# Designing a minibinder for type III pantothenate kinase

The target is type III pantothenate kinase from Nautiliaceae.

Target sequence: MNNEKLILVDIGNTNFHIWENGYIYDLKQADKLEGRVFYISVNEKKEKEFLSLNPDAVNLKEYVKFDTDYKKLGIDRIMACKTVEIGTVIDAGSAVTVDFMKKGKHLGGIIFPGIFAYKKAFATISDKLNKDFRKPDDFPISTEEALWSGSIGSIICMIEKYGIKPVYLTGGDGKYLNQFIDGIYIEDLVFKGMKQTLIENGKWRMYNEK

Starting binder sequence: HRMTPKELRSRMVSALIDMRLELRDPVRMSGGQSAEELAREQDAIVERYQQKKQAIIDEFKASQ

Here is the predicted structure of the unmutated complex.
């Protein structure tokens, strides 16, 4: 190992997701990190805040190669898919993103509201829709079952229509969705994509050799 | 702290992806190394994966 510790940062709309020393943790606010920082970002404001404290951090966007016809695909979705040759990639965060991979090519993807966003939207429509979600056994015959069916049920329906096995899940609600979707939960899937990007550009061994 | 069979599968697949990435790294970076040096490096990577795999299995058994 060289003397400089490698740190990977995924700057999301809500949180900073940090990979450091094989551990993953989240920060609500930018913080100064001690090491060689590589990052991705989907939020310009949070990126600027982060760079003010970590001016030597390097954006991986310039190094990534990814085969897709999806114009301006988010870098977080690219990294979640990067290590997947074939399958469906579900990232269950503030949004639920679903992306389809075959022979190393990104075929397309779907964006749903995240679970909290669904609940908030229903509660905003009416206090009568401010209820817990419950999976029905058959046709939904209660509000709770109807809300689950119109949200999580819709996600499952689209995966059944377009999905390619195996199914990979990540993100804060990935384990929750894995109760209803038969898949493989990998907490650090985005960071594995970032690692692959570094390897492809000859930068991984500079920080982890020996 | 009971590890389910589903969690065991997920941990094993995650470790396999890590090993695959590490094996790509020495091959991509080792253009000047001897065949023997490259083989030793690859063997070390596979050995670390086998140890990691066994540790995951032991954790699963201990959680039962």
């Amino acid at each position: 190992m060289n003397n400089e510790k490698l740190i990977l940062v995924d700057i999301g709309n809500t949180n900073f997701h940090i990979w450091e020393n094989g551990y993953i943790y989240d920060l609500k606010q930018a913080d100064k990190l001690e090491g060689r920082v590589f990052y991705i970002s989907v939020n310009e404001k949070k990126e600027k805040e982060f760079l003010s404290l970590n001016p030597d951090a390097v954006n991986l966007k310039e190094y990534v190669k990814f085969d897709t016809d999806y114009k301006k695909l988010g870098i977080d979705r690219i990294m979640a898919c990067k290590t997947v040759e074939i399958g469906t990639v579900i990232d269950a965060g503030s949004a639920v993103t679903v992306d389809f991979m075959k022979k190393g090519k990104h075929l397309g993807g779907i964006i749903f509201p995240g679970i909290f966003a669904y609940k908030k939207a229903f509660a905003t429509i009416s206090d009568k829709l401010n209820k817990d979600f419950r999976k029905p056994d058959d046709f939904p015959i209660s509000t709770e079952e109807a809300l689950w069916s119109g949200s999580i049920g819709s996600i499952i329906c689209m995966i059944e229509k377009y999905g390619i096995k195996p199914v990979y899940l990540t993100g804060g609600d990935g384990k929750y969705l894995n109760q209803f979707i038969d898949g493989i939960y990998i907490e650090d899937l985005v960071f594995k994509g970032m690692k692959q990007t570094l390897i492809e550009n000859g930068k991984w061994r500079m920080y982890n050799e020996k | 702290h009971r590890m389910t069979p589903k969690e065991l599968r997920s941990r094993m697949v995650s470790a396999l992806i890590d090993m695959r990435l590490e094996l790509r790294d020495p091959v991509r970076m080792s253009g000047g190394q001897s065949a023997e040096e490259l083989a030793r490096e690859q063997d070390a990577i596979v050995e670390r994966y086998q140890q990691k795999k066994q540790a995951i299995i032991d954790e699963f058994k201990a959680s039962q």

All structures and outcomes here are computed predictions rather than measurements, and real binding may differ.

## 1. R24E/P26E

In the binder's first helix, Arg24 hydrogen-bonds to target Gln196 and forms a salt bridge with Glu200, while Pro26 grazes target Arg205. Predicted affinity following R24E/P26E turns out far lower, so the starting design remains the baseline.

The variant cannot be placed reliably on the target. Repulsion between Glu24 and target Glu200 is a plausible cause, though neither substitution is tested alone.

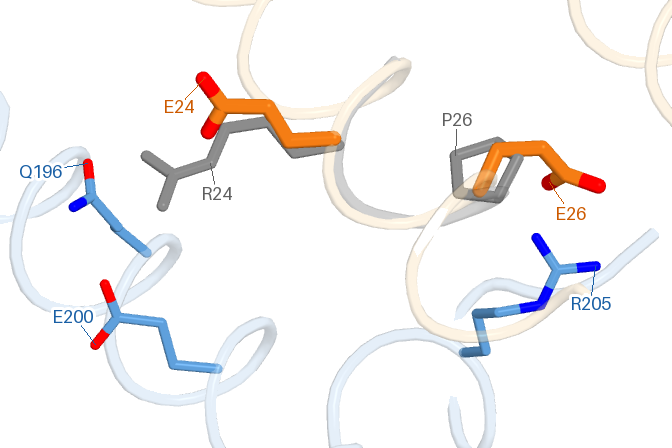
R24E/P26E laid onto the earlier pose near target Gln196, Glu200 and Arg205, with old side chains gray, new ones orange and target residues blue. In every panel, a dashed line is a polar contact in that particular model; a bond that most other predictions lack is treated as absent in the text.

## 2. R20M/E41D

Binder Arg20 hydrogen-bonds to the backbone of target Thr83, and Glu41, in the second helix, pairs with target Arg205. With R20M/E41D, the binder is expected to bind much as before, and the baseline stays.

Asp41 keeps the salt bridge, while Met20 finds no lasting partner, suggesting that the bond to Thr83 is dispensable.

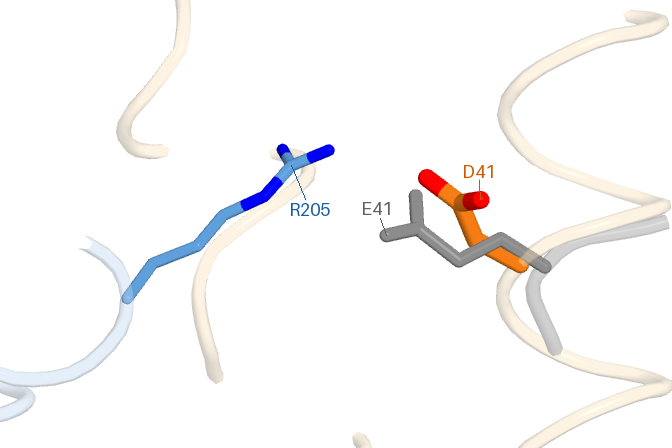
E41D beside target Arg205.

## 3. R24L/Q50R

Binder Arg24 makes polar contacts with target Gln196 and Glu200; Gln50, in the second helix, has no stable contact. Relative to the baseline, R24L/Q50R gives a far better predicted binder, and both substitutions carry forward.

Leu24 rests against target Gln196 and Ile199, while Arg50 stays unengaged. Hydrophobic contact with Ile199 probably outweighs the lost salt bridge, whose charges must compete with water.

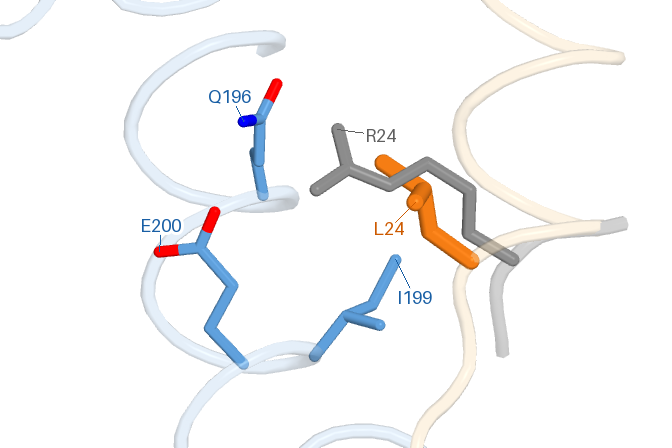
R24L among target Gln196, Ile199 and Glu200.

## 4. I17V/L24V

Binder Ile17 lies against target Thr83 and Lys192, and Leu24 against target Gln196 and Ile199. Computed affinity following I17V/L24V is far lower, and the pair is dropped.

Val17 loses Thr83, and Val24 scarcely reaches Ile199. Both remain hydrophobic, so insufficient reach is the likely problem.

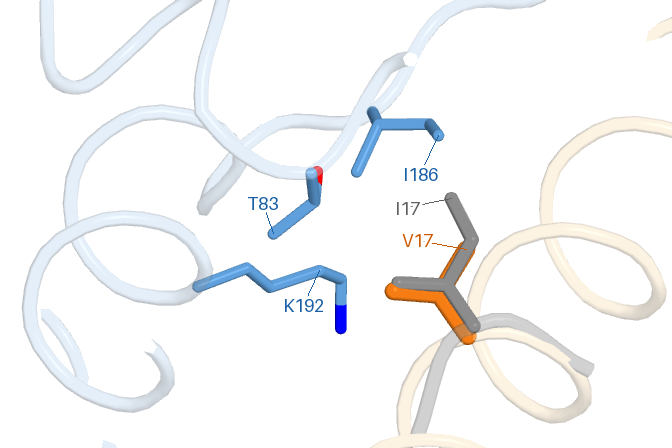
I17V near target Thr83, Ile186 and Lys192.

## 5. K6S/E22Q

Early in the first helix, binder Lys6 bonds to the backbone of target Asn178; Glu22 only brushes target Lys195. With K6S/E22Q, the binder is predicted to bind about as avidly, leaving the baseline in place.

Ser6 skims target Asn178 and Gly183, and Gln22 loses contact. Neither original residue seems to contribute much.

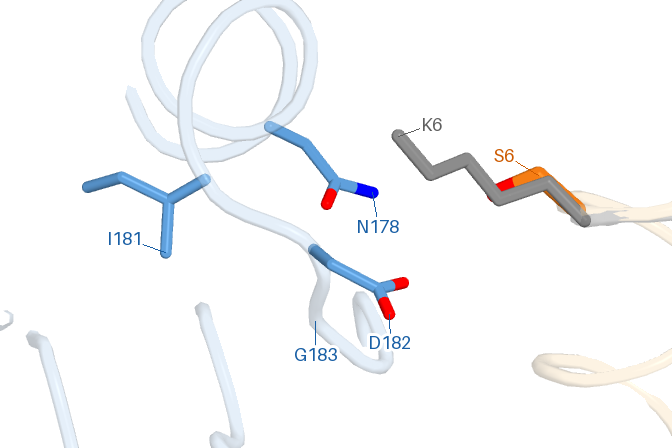
K6S near target Asn178, Ile181, Asp182 and Gly183.

## 6. E22D/R28I

Binder Glu22 grazes target Lys195, and Arg28, late in the first helix, has no regular partner. E22D/R28I makes a better predicted binder and becomes the baseline.

Asp22 forms a salt bridge with Lys195, while Ile28 lightly touches target Ile199, Glu200 and Gly202. The shorter acid may position its charge better, but either substitution could be responsible.

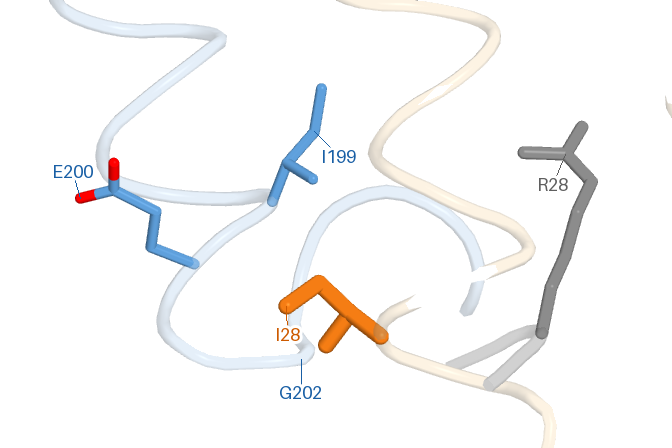
R28I near target Ile199, Glu200 and Gly202, with the old binder laid onto the new pose.

## 7. K6S/R48Q

Binder Lys6 now hydrogen-bonds to target Asn178 and Ile181; Arg48, in the second helix, makes no lasting contact. Modelled affinity following K6S/R48Q is essentially unchanged, as is the baseline.

Ser6 gives up those bonds, while binder Arg9 settles against target Ile184. Position 6 again appears tolerant.

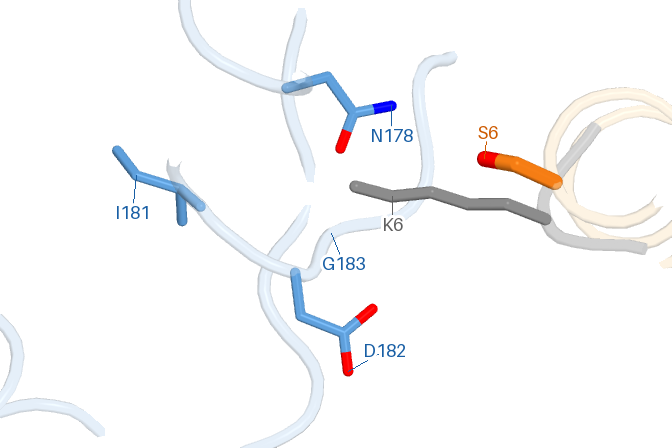
K6S beside target Asn178, Ile181, Asp182 and Gly183.

## 8. S10Y/Q33E

Binder Ser10 hydrogen-bonds to the backbone of target Tyr185, and Gln33, in the binder's loop, brushes target Arg205. With S10Y/Q33E, the binder is expected to bind less avidly, so neither is kept.

Tyr10 bonds to target Asn178 and Gly183 and leans on Ile184 and Tyr185; Glu33 pairs with Arg205. However, the Tyr185 backbone bond disappears, as does binder Arg9's salt bridge to target Asp182. The bulky ring may displace more than it adds.

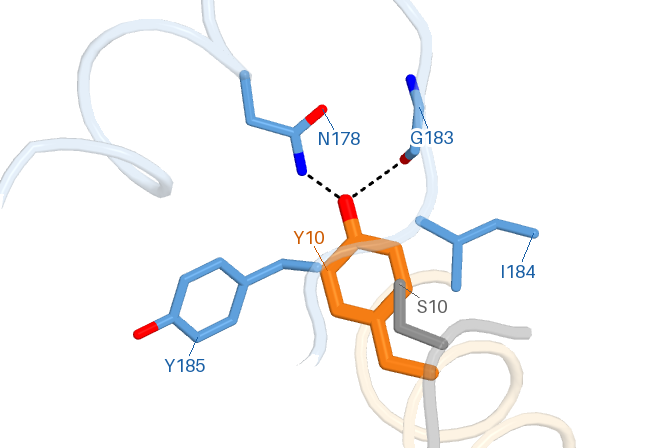
S10Y among target Asn178, Gly183, Ile184 and Tyr185.

## 9. P26A

Binder Pro26 sits within the first helix and hardly touches target Arg205. P26A makes a better predicted binder and joins the baseline.

Ala26 touches Arg205 just as lightly, so direct contact does not explain the gain. Alanine supplies the backbone NH that proline lacks, probably steadying the binding helix.

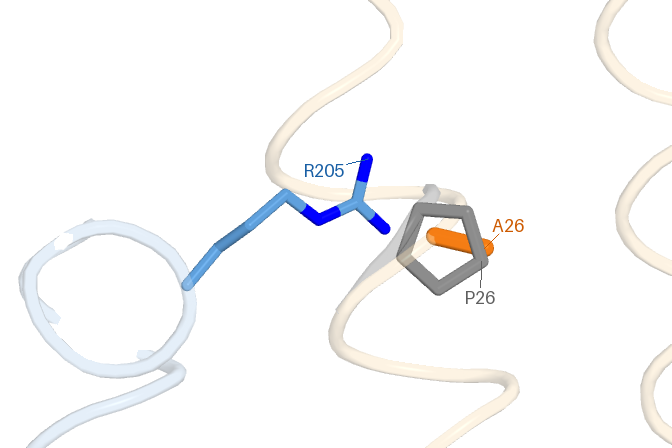
P26A near target Arg205.

## 10. L21T/D25Y

Binder Leu21 nestles among target Thr83, Lys192, Lys195 and Gln196; Asp25 touches target Ile199 and pairs with Arg205. Predicted affinity following L21T/D25Y is lower, and the baseline holds.

Thr21 loses Thr83 and Lys192. Tyr25 lies against target Ile199, Trp204 and Met206 but forfeits the salt bridge. Either loss could explain the decline.

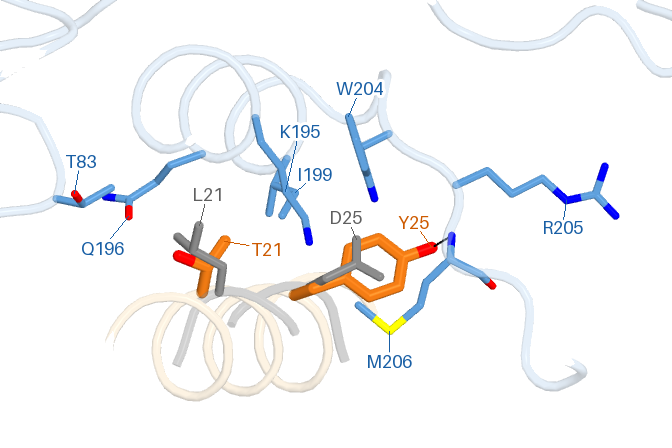
L21T/D25Y with target Thr83, Lys195, Gln196, Ile199, Trp204, Arg205 and Met206.

## 11. R20N/M29D

Binder Arg20 bonds to the backbone of target Thr83, and Met29 rests on target Gly202 and Arg205. With R20N/M29D, the binder is predicted to bind less avidly, and the pair is set aside.

Asn20 disengages, while Asp29 gains a salt bridge to Arg205 but leaves Gly202. Since design 2 tolerates losing Arg20, the loss of methionine's nonpolar contact is the likelier cause.

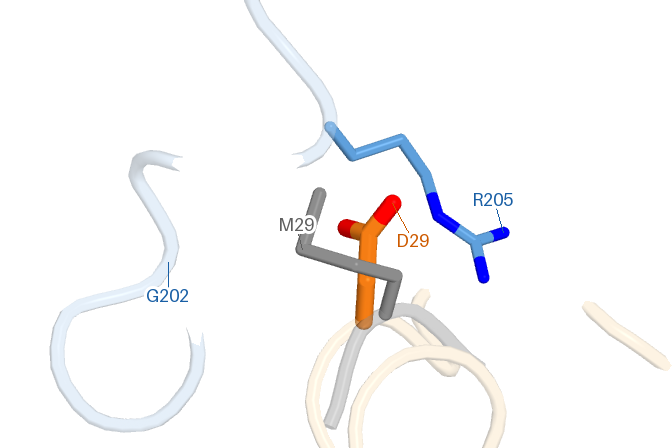
M29D beside target Gly202 and Arg205.

## 12. R9K/L24K

Binder Arg9 pairs with target Asp182, bonds to the Gly183 backbone and touches Ile184; Leu24 contacts target Ile199. R9K/L24K gives an equivalent predicted binder and is not carried forward.

Lys9 keeps only Ile184. Lys24 lies along target Gln196 and Ile199 and pairs with Glu200. Its hydrocarbon stem may stand in for leucine, making the Ile199 contact that the original arginine lacks.

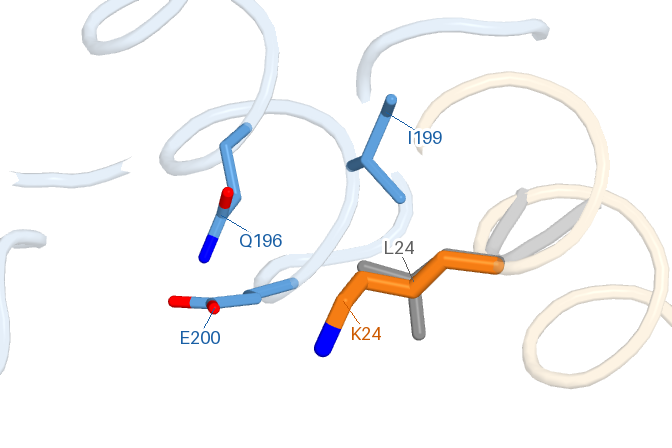
L24K among target Gln196, Ile199 and Glu200.

## 13. V13R/D25V

Binder Val13 sits against target Ile184, and Asp25 engages target Ile199 and Arg205. Computed affinity following V13R/D25V turns out lower, so the baseline stands.

Arg13 keeps Ile184 and bonds to target Tyr168, while Val25 retains only Ile199. The missing salt bridge is again a suspect, although arginine's bulk may also matter.

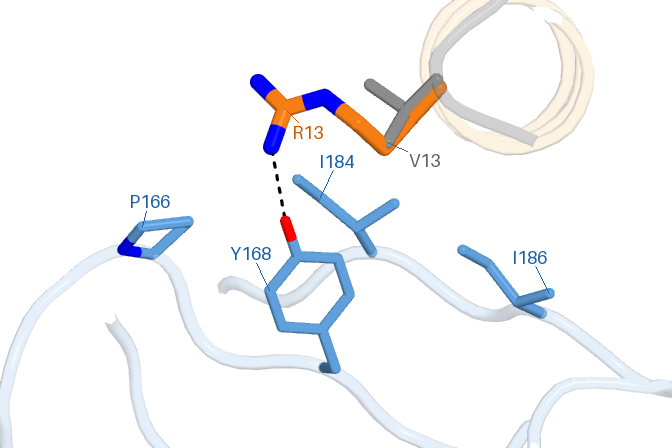
V13R near target Pro166, Tyr168, Ile184 and Ile186.

## 14. L21F

Binder Leu21 sits between target Thr83 and the helix bearing Lys192, Lys195 and Gln196. With L21F, the binder is expected to bind less avidly, and leucine stays.

Phe21 keeps these partners and adds target Ile199, but binder Ser14 loses target Ile186 and binder Ile17 loses Thr83. The larger ring may prop its neighbours away from the surface.

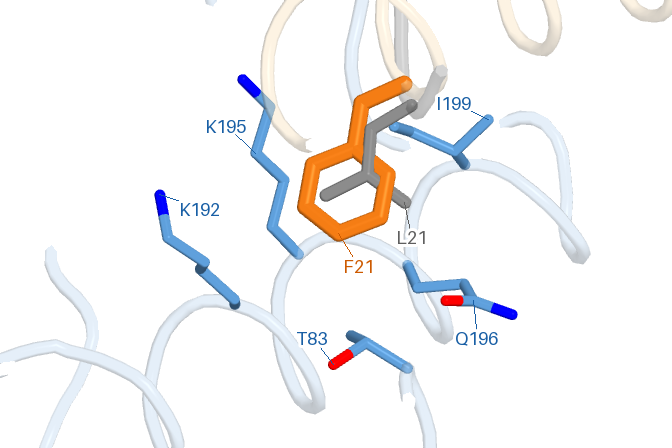
L21F among target Thr83, Lys192, Lys195, Gln196 and Ile199.

## 15. D25E/E41A

Binder Asp25 and Glu41 both pair with target Arg205. D25E/E41A makes a comparable predicted binder, and the baseline is retained.

Ala41 disengages, but Glu25 preserves its salt bridge, bonds to the Arg205 backbone and touches target Ile199 and Trp204. An acid at position 25 may be enough to satisfy Arg205.

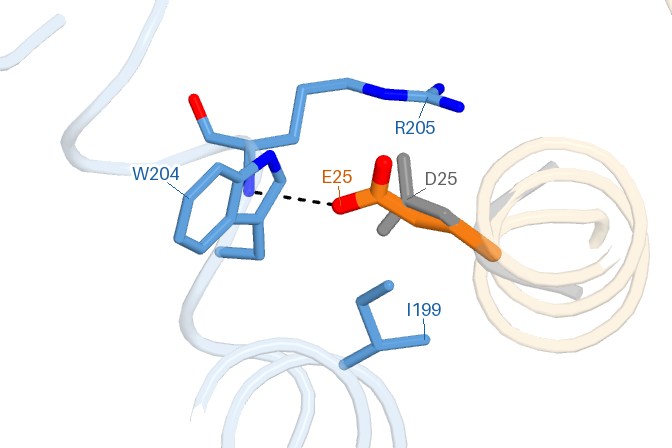
D25E beside target Ile199, Trp204 and Arg205.

## 16. R9L/S10V

Binder Arg9 and Ser10 make polar contacts with the target loop at Asp182, Gly183 and Tyr185. Modelled affinity following R9L/S10V is lower, and both are discarded.

Leu9 has no stable partner, and Val10 touches target Ile184 but lacks a hydrogen-bonding side chain. This loop's backbone seems to need polar partners.

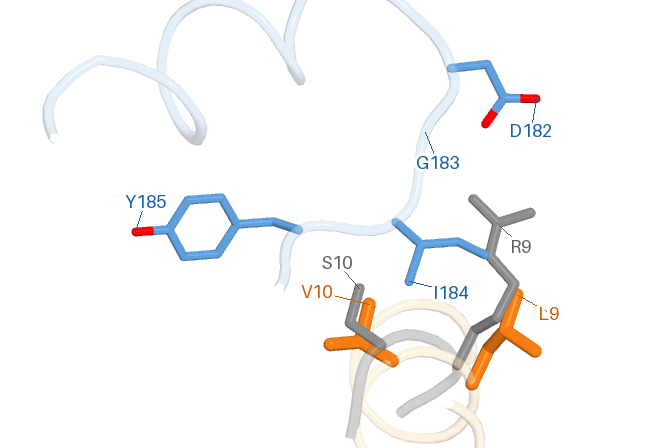
R9L/S10V near target Asp182, Gly183, Ile184 and Tyr185.

## 17. R9L/S10K

In the baseline, binder Arg9 pairs with target Asp182 and Ser10 bonds to target Tyr185. With R9L/S10K, the binder is predicted to bind less avidly, and neither is adopted.

Leu9 touches target Ile184. Lys10 lies against Tyr185 without the backbone bond and approaches the like charge of target Lys175. Lost polar bonds and repulsion may both contribute.

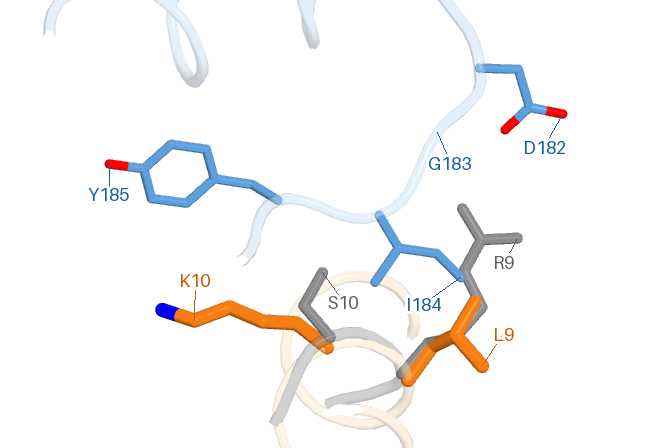
R9L/S10K near target Asp182, Gly183, Ile184 and Tyr185.

## What the target wants from a binder

Design 9 is the best overall. It carries E22D/R24L/P26A/R28I/Q50R and is predicted to bind far better than the start.

Final sequence: HRMTPKELRSRMVSALIDMRLDLLDAVIMSGGQSAEELAREQDAIVERYRQKKQAIIDEFKASQ

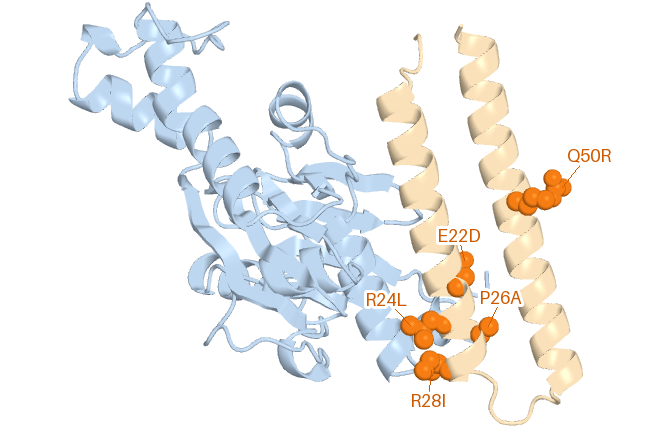
The final complex, with the target pale blue, the binder pale orange and side chains that differ from the start as orange spheres.

The predictions favor a proline-free first helix with a closely fitted nonpolar face: Val13 on target Ile184, Ile17 and Leu21 between target Thr83 and Lys192, and Met29 on target Gly202 and Arg205. Position 24 does best when it reaches target Ile199, as leucine and lysine do.

Around this face they favor a small hydrogen-bonding residue at 10, a basic residue at 9, and acids at 22 and 25 facing target Lys195 and Arg205. Binder Ser14 and Asp18 also engage target Lys192 but are untested, while positions 6, 20 and 41 appear tolerant.

The predictions disfavor an aromatic ring at 21 and, less certainly because the substitutions come in pairs, smaller side chains at 17, 21 or 24, replacing Ser10, removing the charge at 25, or adding one at 13 or 29.